User: The target is a bacterial Tox-HNH-HHH domain-containing protein: MGNRFYDKEYKGRDIEFKSDNFSNGPRSKESLDRMNRQIDKDALGKEAGTANPHWHFEHDPTKADEMKPILDKLKENNIPWTWGKDAPSF
The starting nanobody is: QVQLVESGGGLVQAGGSLRLSCAASGSIFNLNIMGWYRQAPGKQRELVAAISSTGLTVYADSVKGRFTLSRDNAKNTVYLQMNSLKPEDTAVYYCNVKGGDRYWGQGTQVTVSS

Structure prediction before any mutation:
């Protein structure tokens, strides 16, 4: 799966798929900045009622210290996230 | 917790302008979304405009091109410039902020006379 997948029929969720492999060293500043901007976009869509976002990571993001602010921001905006090799199960 | 101070409402003739302000204070560490909702009598509260900490905005279709939302992160203040006002814009306008928890202002009345 690429970086973005939207399927309203997928239990009413707009799924963001992230393929980052956290064991290959820390995410670049550019990658983290992109994630931050995408969270803002998802949060505004949720506020407007035009999106129901969910982030799914292929790899466990809690293994990367630099991801903590990203995961905290998702939580603060009530955007759920999961991880696993397969698509999330709802 | 978070206190919101709203100002700028009032009575204005159609075609006129108003500027609403909302300043957040208190435990304001991570205010991700700031914005305005409005509620007219007998109607549901609806989003008017919202702005992220990085300046991305969303507007209700009914106000696009007439209203402009801006944010001063240093002051934790959001401003709504309301131009070309119509009687349909008459409502109580509520400041709203979200930074983990969601907080609402007391509301400020905007009345647009024909």
């Amino acid at each position: 799966m690429g970086n973005r997948f939207y399927d309203k029929e997928y239990k009413g969720r707009d799924i963001e798929f992230k393929s980052d492999n956290f064991s290959n060293g820390p995410r670049s500043k550019e990658s983290l900045d992109r994630m931050n901007r995408q969270i803002d976009k998802d949060a505004l869509g949720k506020e407007a009622g035009t999106a129901n976002p969910h982030w799914h990571f292929e790899h466990d993001p809690t293994k990367a210290d630099e991801m903590k602010p990203i995961l905290d921001k998702l939580k603060e905006n009530n955007i759920p996230w999961t991880w696993g090799k397969d698509a999330p199960s709802f | 917790q978070v206190q919101l101070v709203e100002s700028g409402g009032g009575l204005v003739q159609a075609g006129g302008s108003l500027r609403l302000s909302c300043a957040a204070s208190g435990s304001i560490f991570n205010l991700n979304i700031m914005g305005w909702y409005r509620q007219a009598p007998g109607k549901q509260r609806e989003l008017v405009a919202a702005i992220s900490s990085t300046g991305l905005t969303v507007y209700a279709d009914s106000v696009k091109g007439r209203f402009t939302l801006s944010r001063d992160n240093a002051k934790n203040t959001v401003y709504l410039q309301m131009n070309s006002l119509k009687p349909e814009d008459t409502a109580v306008y509520y400041c709203n902020v979200k930074g983990g928890d969601r907080y609402w202002g007391q509301g400020t009345q905007v009345t647009v006379s024909s």
Where do they meet?

Advisor: On a mostly helical site, where the target's Leu44 and Ala48 lie among charged residues such as Asp40 and Glu47, with Lys73, Glu76, Asn77 and Asn78 alongside. All structures and binding outcomes here are computed predictions, not measurements. Numbering is sequential along each chain, not by an antibody scheme.

User: The first step gives the binder glutamine in place of Asn30, aspartate in place of Asn32, phenylalanine in place of Ile51 and lysine in place of Arg102. What happens?

Advisor: Both asparagines hydrogen-bond to the target's Glu76, Ile51 grazes its Leu44, and Arg102 forms a salt bridge with its Glu47. The predicted effect is strongly negative, and no reliable pose emerges. Aspartate may repel Glu76.

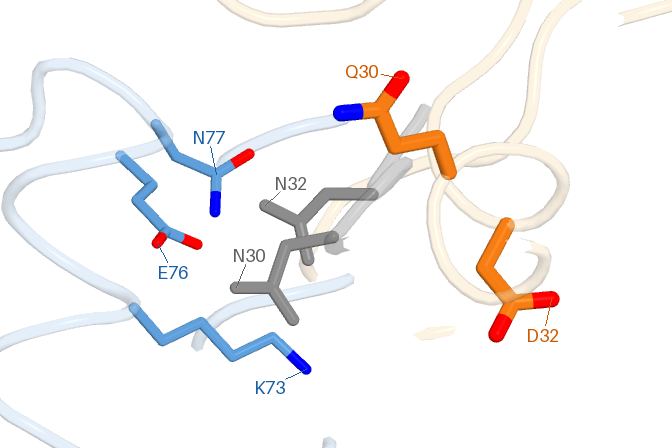
Aspartate in place of Asn32 and glutamine in place of Asn30, overlaid on the earlier pose near Glu76, with old side chains gray, new ones orange and target residues blue. The close-ups each come from a single predicted structure, whose polar contacts are dashed; the text goes by what most predictions agree on, which may be fewer bonds.

User: What about phenylalanine in place of Thr57, arginine in place of Gly100 and tyrosine in place of Arg102?

Advisor: Thr57 brushes the target's Leu44, Gly100 its Glu76 and Asn78, and Arg102 pairs with its Glu47. By the model, this variant is far less likely to bind. Its placement is uncertain, but tyrosine cannot supply the salt bridge.

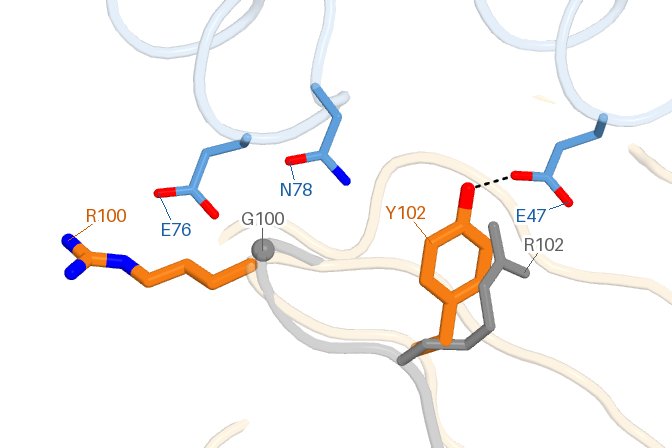
Arginine in place of Gly100 and tyrosine in place of Arg102, near Glu47 and Glu76.

User: Leucine in place of Ile33, arginine in place of Thr54 and tyrosine in place of Lys98?

Advisor: On the target, Ile33 rests against Ala43, Leu44 and Glu47, Thr54 hydrogen-bonds to Asp40, and Lys98 to Asn78 and Glu76's backbone. The modelled interface deteriorates sharply, leaving no trustworthy pose. Bulky replacements may disrupt those hydrogen bonds.

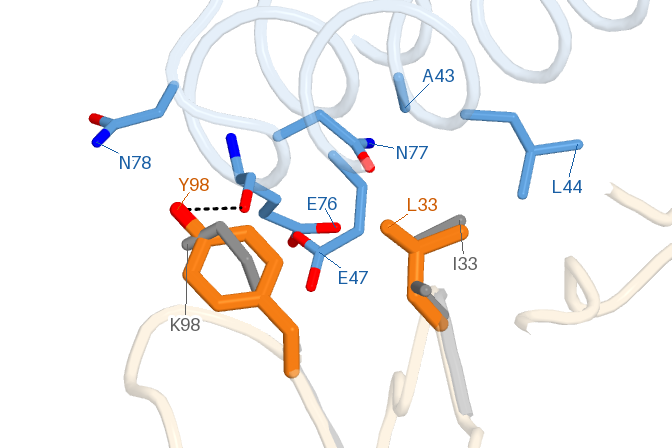
Leucine in place of Ile33 and tyrosine in place of Lys98, near Leu44 and Asn78.

User: Asparagine in place of both Ile33 and Ser52, with tryptophan in place of Thr57?

Advisor: All three touch the target's Leu44, Thr57 only lightly, and Ser52 hydrogen-bonds to its Asp40. These mutations are expected to reduce affinity greatly. No dependable pose results; polar amides may cover leucine poorly.

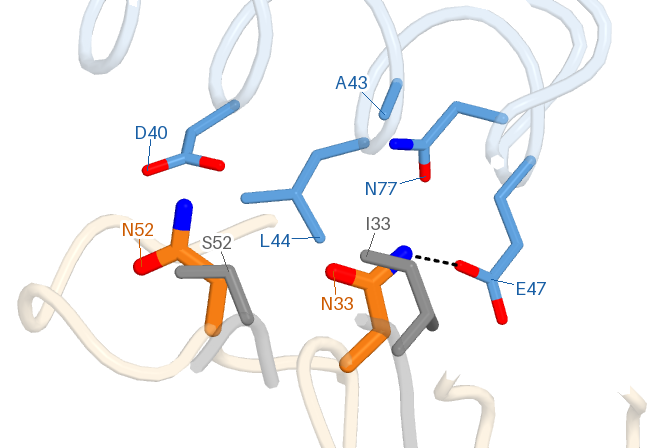
Asparagine in place of Ile33 and Ser52, near Asp40 and Leu44.

User: Aspartate in place of Asn32, tryptophan in place of Ala50 and arginine in place of Lys98?

Advisor: Asn32 and Lys98 hydrogen-bond to the target's Glu76, while Ala50 skims its Leu44 and Glu47. The predicted effect is heavily negative, with no settled pose. Charge repulsion or crowding by tryptophan could be responsible.

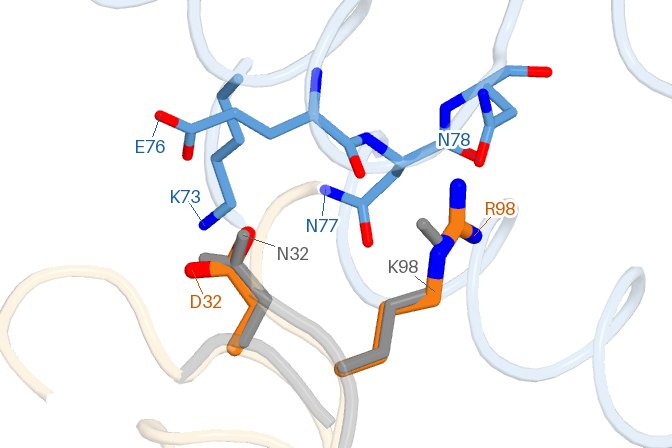
Arginine in place of Lys98 and aspartate in place of Asn32, overlaid on the earlier pose near Glu76.

User: Histidine in place of Ile51, arginine in place of Ser52 and glutamine in place of Lys98?

Advisor: Ile51 grazes the target's Leu44, Ser52 bonds to its Asp40, and Lys98 to its Glu76 and Asn78. Binding becomes much less likely, by the model. The pose is unresolved; arginine may not fit where serine sits.

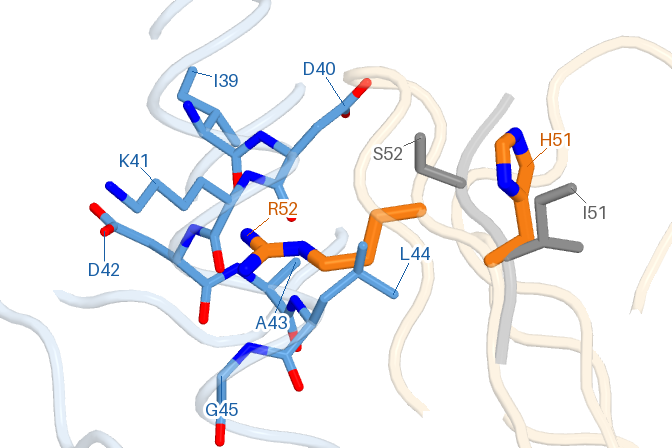
Arginine in place of Ser52 and histidine in place of Ile51, overlaid on the earlier pose near Asp40 and Leu44.

User: Serine in place of Phe29 and glutamine in place of Asn32?

Advisor: Phe29 has no lasting target contact; Asn32, also in CDR1, bonds to the target's Glu76 and touches its Asn77. The modelled interface improves, making this the running best. Gln32 hydrogen-bonds to Lys73 and Asn77, and the binder's Gly100 gains a backbone bond with Glu76. Glutamine's extra reach probably helps, although Ser29 may contribute indirectly.

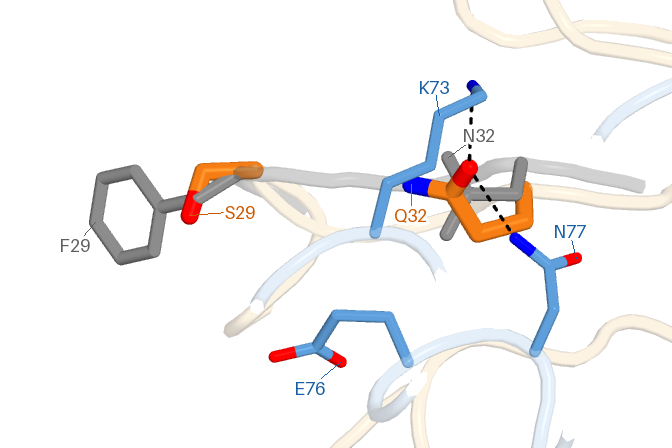
Glutamine in place of Asn32 and serine in place of Phe29, with Lys73, Glu76 and Asn77.

User: Leucine in place of Ile33, alanine in place of Ser52 and isoleucine in place of Gly100?

Advisor: On the target, Ile33 covers Ala43, Leu44 and Glu47, Ser52 bonds to Asp40, and Gly100's backbone to Glu76. The set is expected to enhance affinity and is carried forward. Leu33 keeps the same partners, Ala52 just rests on Asp40, and Ile100 adds packing against Glu76, whose hydrogen bond shifts from the binder's Asn30 to Gln32. The added packing may outweigh the lost serine bond.

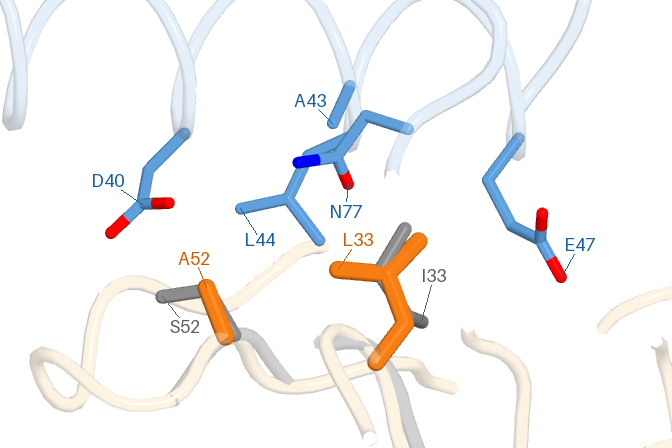
Leucine in place of Ile33 and alanine in place of Ser52, near Asp40 and Leu44.

User: Asparagine in place of Ala52, lysine in place of Gly99 and alanine in place of Arg102?

Advisor: Ala52 touches the target's Asp40, Gly99 brushes its Glu76 and Asn78, and Arg102 pairs with its Glu47. The modelled interface deteriorates badly, yielding no credible pose. Crowding at 52 and the missing salt bridge are both plausible causes.

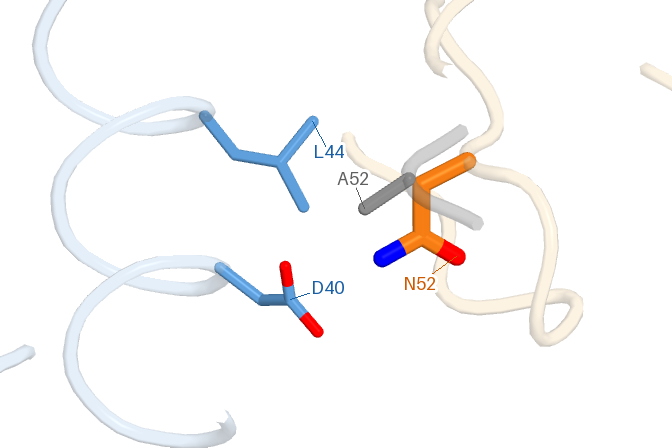
Asparagine in place of Ala52, near Asp40 and Leu44.

User: Phenylalanine in place of Asn30, glutamate in place of Leu33, isoleucine in place of Leu56 and valine in place of Ile100?

Advisor: Asn30 and Ile100 lean on the target's Glu76, Leu33 on its Leu44 and Glu47, and Leu56 on its Asp40, Lys41 and Leu44. A steep drop in affinity is predicted, without a reliable pose. Glu33 would bring negative charge beside Glu47, a possible cause.

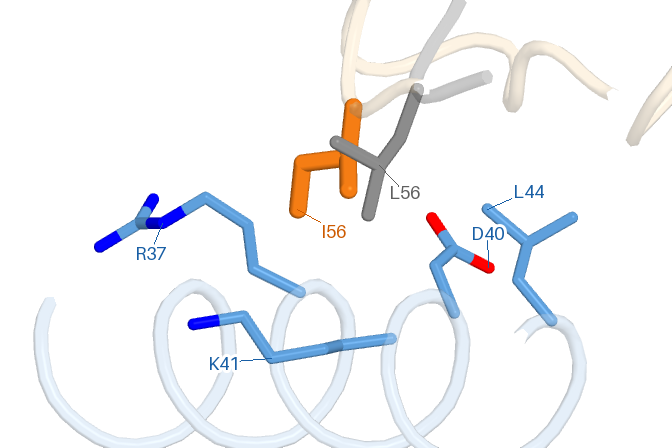
Isoleucine in place of Leu56, near Lys41 and Leu44.

User: Threonine in place of Ile28, glycine in place of Asn30, isoleucine in place of Leu56 and lysine in place of Val58?

Advisor: Ile28 makes no stable contact, Asn30 touches the target's Glu76, and Leu56 and Val58 meet its Leu44. The predicted effect is positive, giving a new running best. Gly30 hardly reaches Glu76, Ile56 trades Asp40 for Arg37, and Lys58 extends to Ala48. The binder's Ser53 gains a hydrogen bond to Lys73, and Thr54 a backbone bond to Asp40, suggesting that CDR2 seats better.

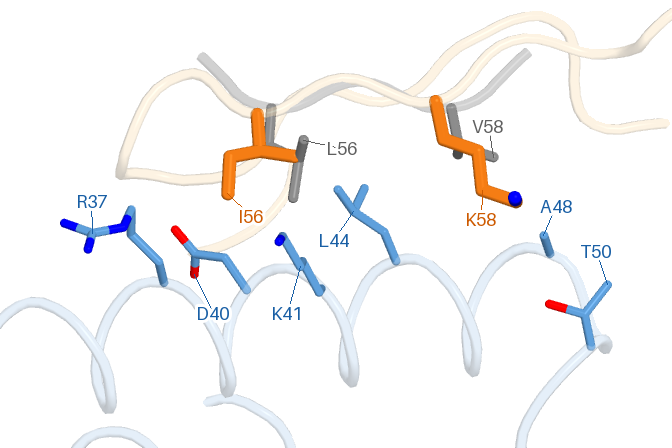
Isoleucine in place of Leu56 and lysine in place of Val58, near Arg37, Leu44 and Ala48.

User: Isoleucine in place of Thr57, phenylalanine in place of Lys58, alanine in place of Gly99 and asparagine in place of Arg102?

Advisor: On the target, Thr57 skims Leu44, Lys58 covers Leu44 and Ala48, Gly99 skims Glu76 and Asn78, and Arg102 pairs with Glu47. The result is less likely to bind, by the model. Phe58 keeps lysine's partners, but the salt bridge disappears, as do the hydrogen bonds from the binder's Lys98 and Ile100. A loosened CDR3 is the likely reason.

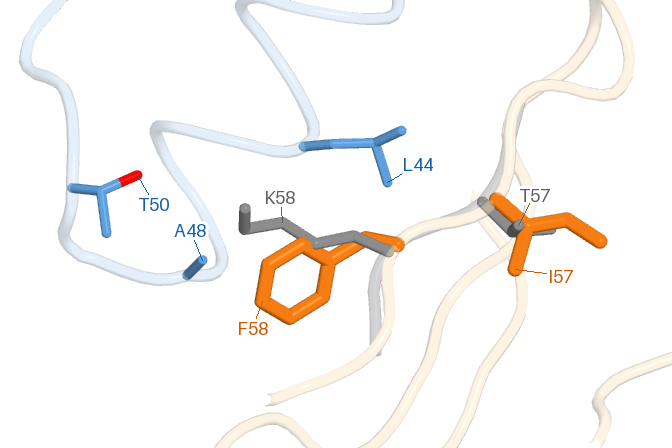
Phenylalanine in place of Lys58 and isoleucine in place of Thr57, near Leu44 and Ala48.

User: Methionine in place of Gln32, isoleucine in place of Ser53 and phenylalanine in place of Asn96?

Advisor: Gln32 hydrogen-bonds to the target's Lys73, Glu76 and Asn77, Ser53 to its Lys73, and Asn96 grazes its Glu47. The modelled interface deteriorates. Met32 and Phe96 pack against those partners, but the hydrogen bonds from 32 and 53 vanish. Packing alone seems a poor substitute here.

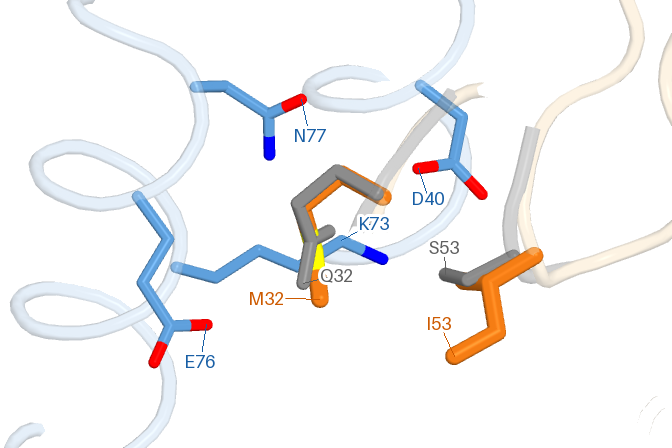
Methionine in place of Gln32 and isoleucine in place of Ser53, near Lys73 and Asn77.

User: Asparagine in place of Thr54 and tyrosine in place of Lys58?

Advisor: Thr54 hydrogen-bonds to the target's Asp40, and Lys58 lies over its Leu44 and Ala48. The pair is expected to reduce affinity. Asn54 keeps the bonds, but Tyr58 touches only Ala48 and the binder's Ile56 slips from Arg37 to Asp40, perhaps reflecting a shifted loop.

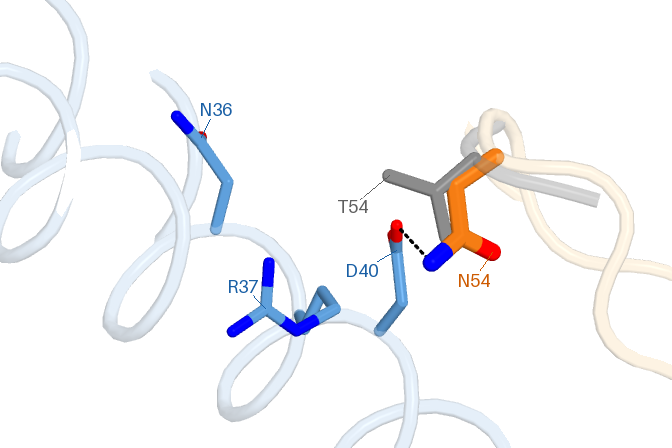
Asparagine in place of Thr54, near Asn36, Arg37 and Asp40.

User: Aspartate in place of both Ala52 and Ser53, threonine in place of Ile56 and leucine in place of Arg102?

Advisor: On the target, Ala52 and Ile56 cover Leu44, Ala52 also meets Asp40, Ser53 bonds to Lys73, and Arg102 pairs with Glu47. The predicted effect is severely negative, with no convincing pose. Asp40 may repel the aspartates, and leucine cannot form the salt bridge.

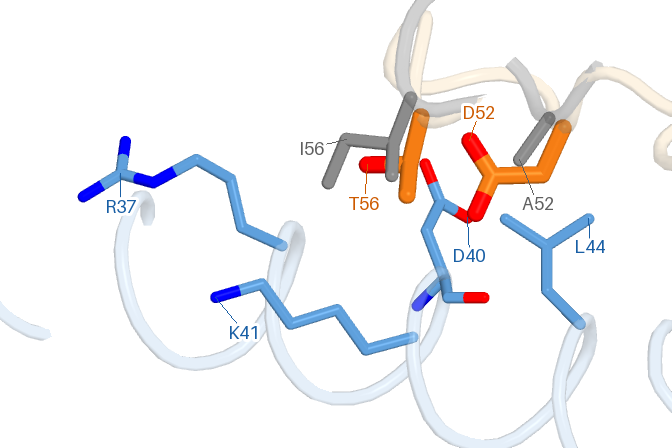
Threonine in place of Ile56 and aspartate in place of Ala52, overlaid on the earlier pose near Asp40 and Leu44.

User: Aspartate in place of Gly30, serine in place of Gln32, glutamine in place of Ser53 and leucine in place of Ile56?

Advisor: Gly30 brushes the target's Glu76, Gln32 and Ser53 bond to its Lys73, and Ile56 touches its Arg37, Lys41 and Leu44. The model makes binding less likely. Asp30 sits near the like-charged Glu76, Ser32 bonds only to Asn77, Gln53 lets go of Lys73, and Leu56 leaves Arg37. Repulsion and lost bonds probably combine.

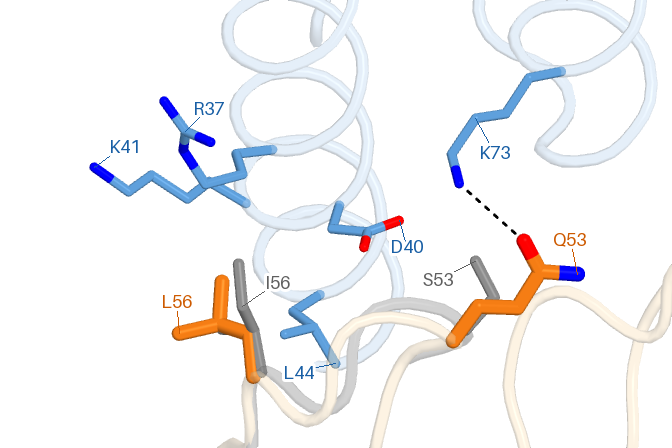
Leucine in place of Ile56 and glutamine in place of Ser53, near Arg37 and Lys73.

User: Tyrosine in place of both Gly30 and Arg102, glutamate in place of Ile56 and phenylalanine in place of Lys58?

Advisor: Gly30 skims the target's Glu76, Arg102 pairs with its Glu47, and Ile56 and Lys58 cover its Leu44. Affinity is expected to fall sharply, and the pose is uncertain. Losing the salt bridge and putting charge against leucine may both hurt.

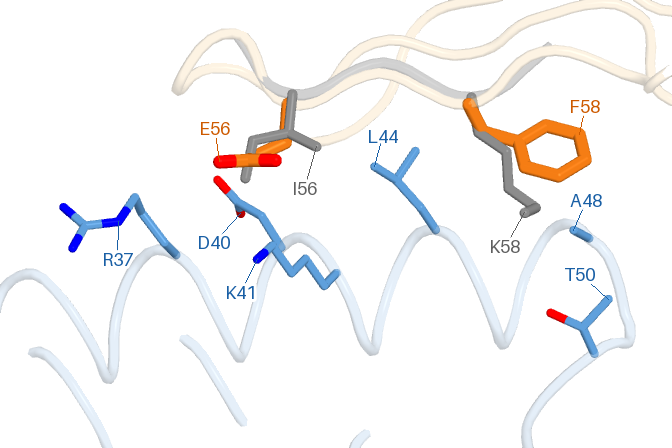
Glutamate in place of Ile56 and phenylalanine in place of Lys58, near Leu44 and Ala48.

User: Isoleucine in place of Leu31, arginine in place of Ser53 and asparagine in place of Asp101?

Advisor: Only Ser53 has a steady contact, its bond to the target's Lys73. The predicted effect is about neutral, so the running best stands. Arg53 merely grazes Asp40, so the Lys73 bond appears dispensable, unless the other mutations compensate.

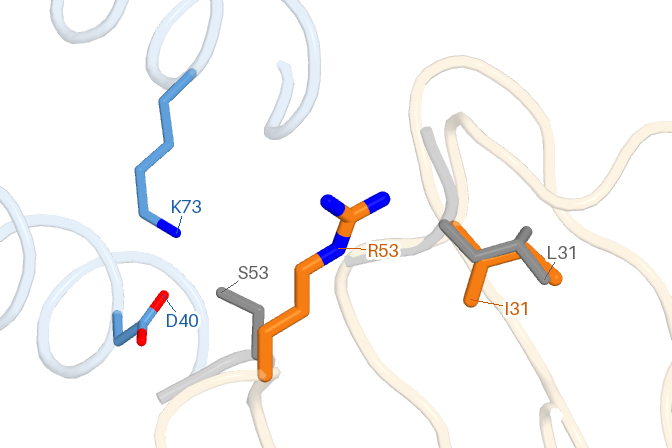
Arginine in place of Ser53 and isoleucine in place of Leu31, with Asp40 and Lys73.

User: Isoleucine in place of Leu31, leucine in place of Gly55, tyrosine in place of Lys58 and asparagine in place of Asp101?

Advisor: Only Lys58 steadily touches the target, at Leu44 and Ala48. The modelled interface improves, and all four mutations are kept. Tyr58 has the same partners and the others still have none, so contacts do not explain the gain. Tyrosine also appeared in a poorer variant, alongside Asn54, and cannot take sole credit.

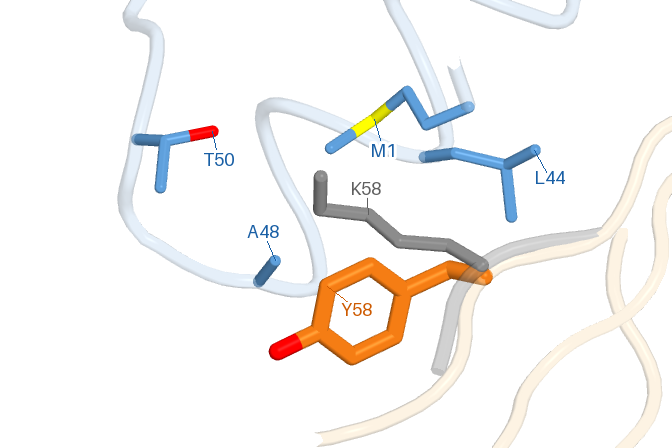
Tyrosine in place of Lys58, near Leu44 and Ala48.

User: Which design is best overall?

Advisor: That last one, which has a confidently modelled interface and is predicted to be far more likely to bind than the start: QVQLVESGGGLVQAGGSLRLSCAASGSTSGIQLMGWYRQAPGKQRELVAAIASTLITYYADSVKGRFTLSRDNAKNTVYLQMNSLKPEDTAVYYCNVKGINRYWGQGTQVTVSS

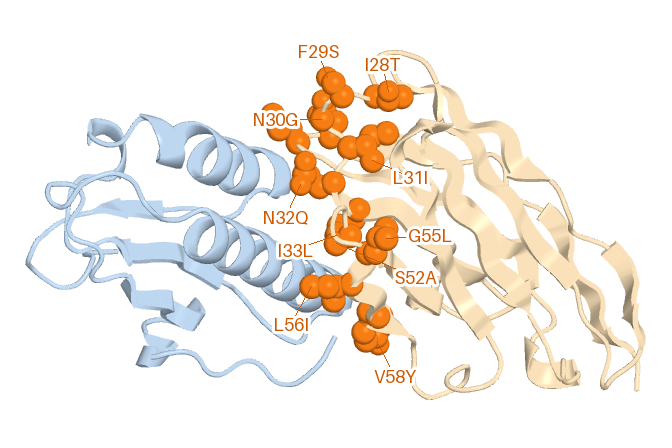
The final complex, with the target pale blue, the binder pale orange and side chains that differ from the start as orange spheres.

User: What does this target want from a binder?

Advisor: The predictions favor hydrophobic cover around the target's Leu44 and Ala48, from the binder's Leu33, Ile56, Tyr58 and framework Leu47, with a small residue such as alanine at 52. Polar contacts surround that core: the binder's Thr54 bonds to Asp40, its Tyr37 and Arg102 hold Glu47, and its Lys98 reaches Asn78. Glutamine at 32 spans the target's Lys73, Glu76 and Asn77, while Ile100 meets Glu76 through backbone and side chain.

They disfavor acidic residues at binder positions 30, 32 and 33, larger side chains at 52, polar ones at 33 or 56, and replacing Lys98 or Arg102. Every such variant also carried other mutations, so these are patterns in the predictions rather than isolated effects.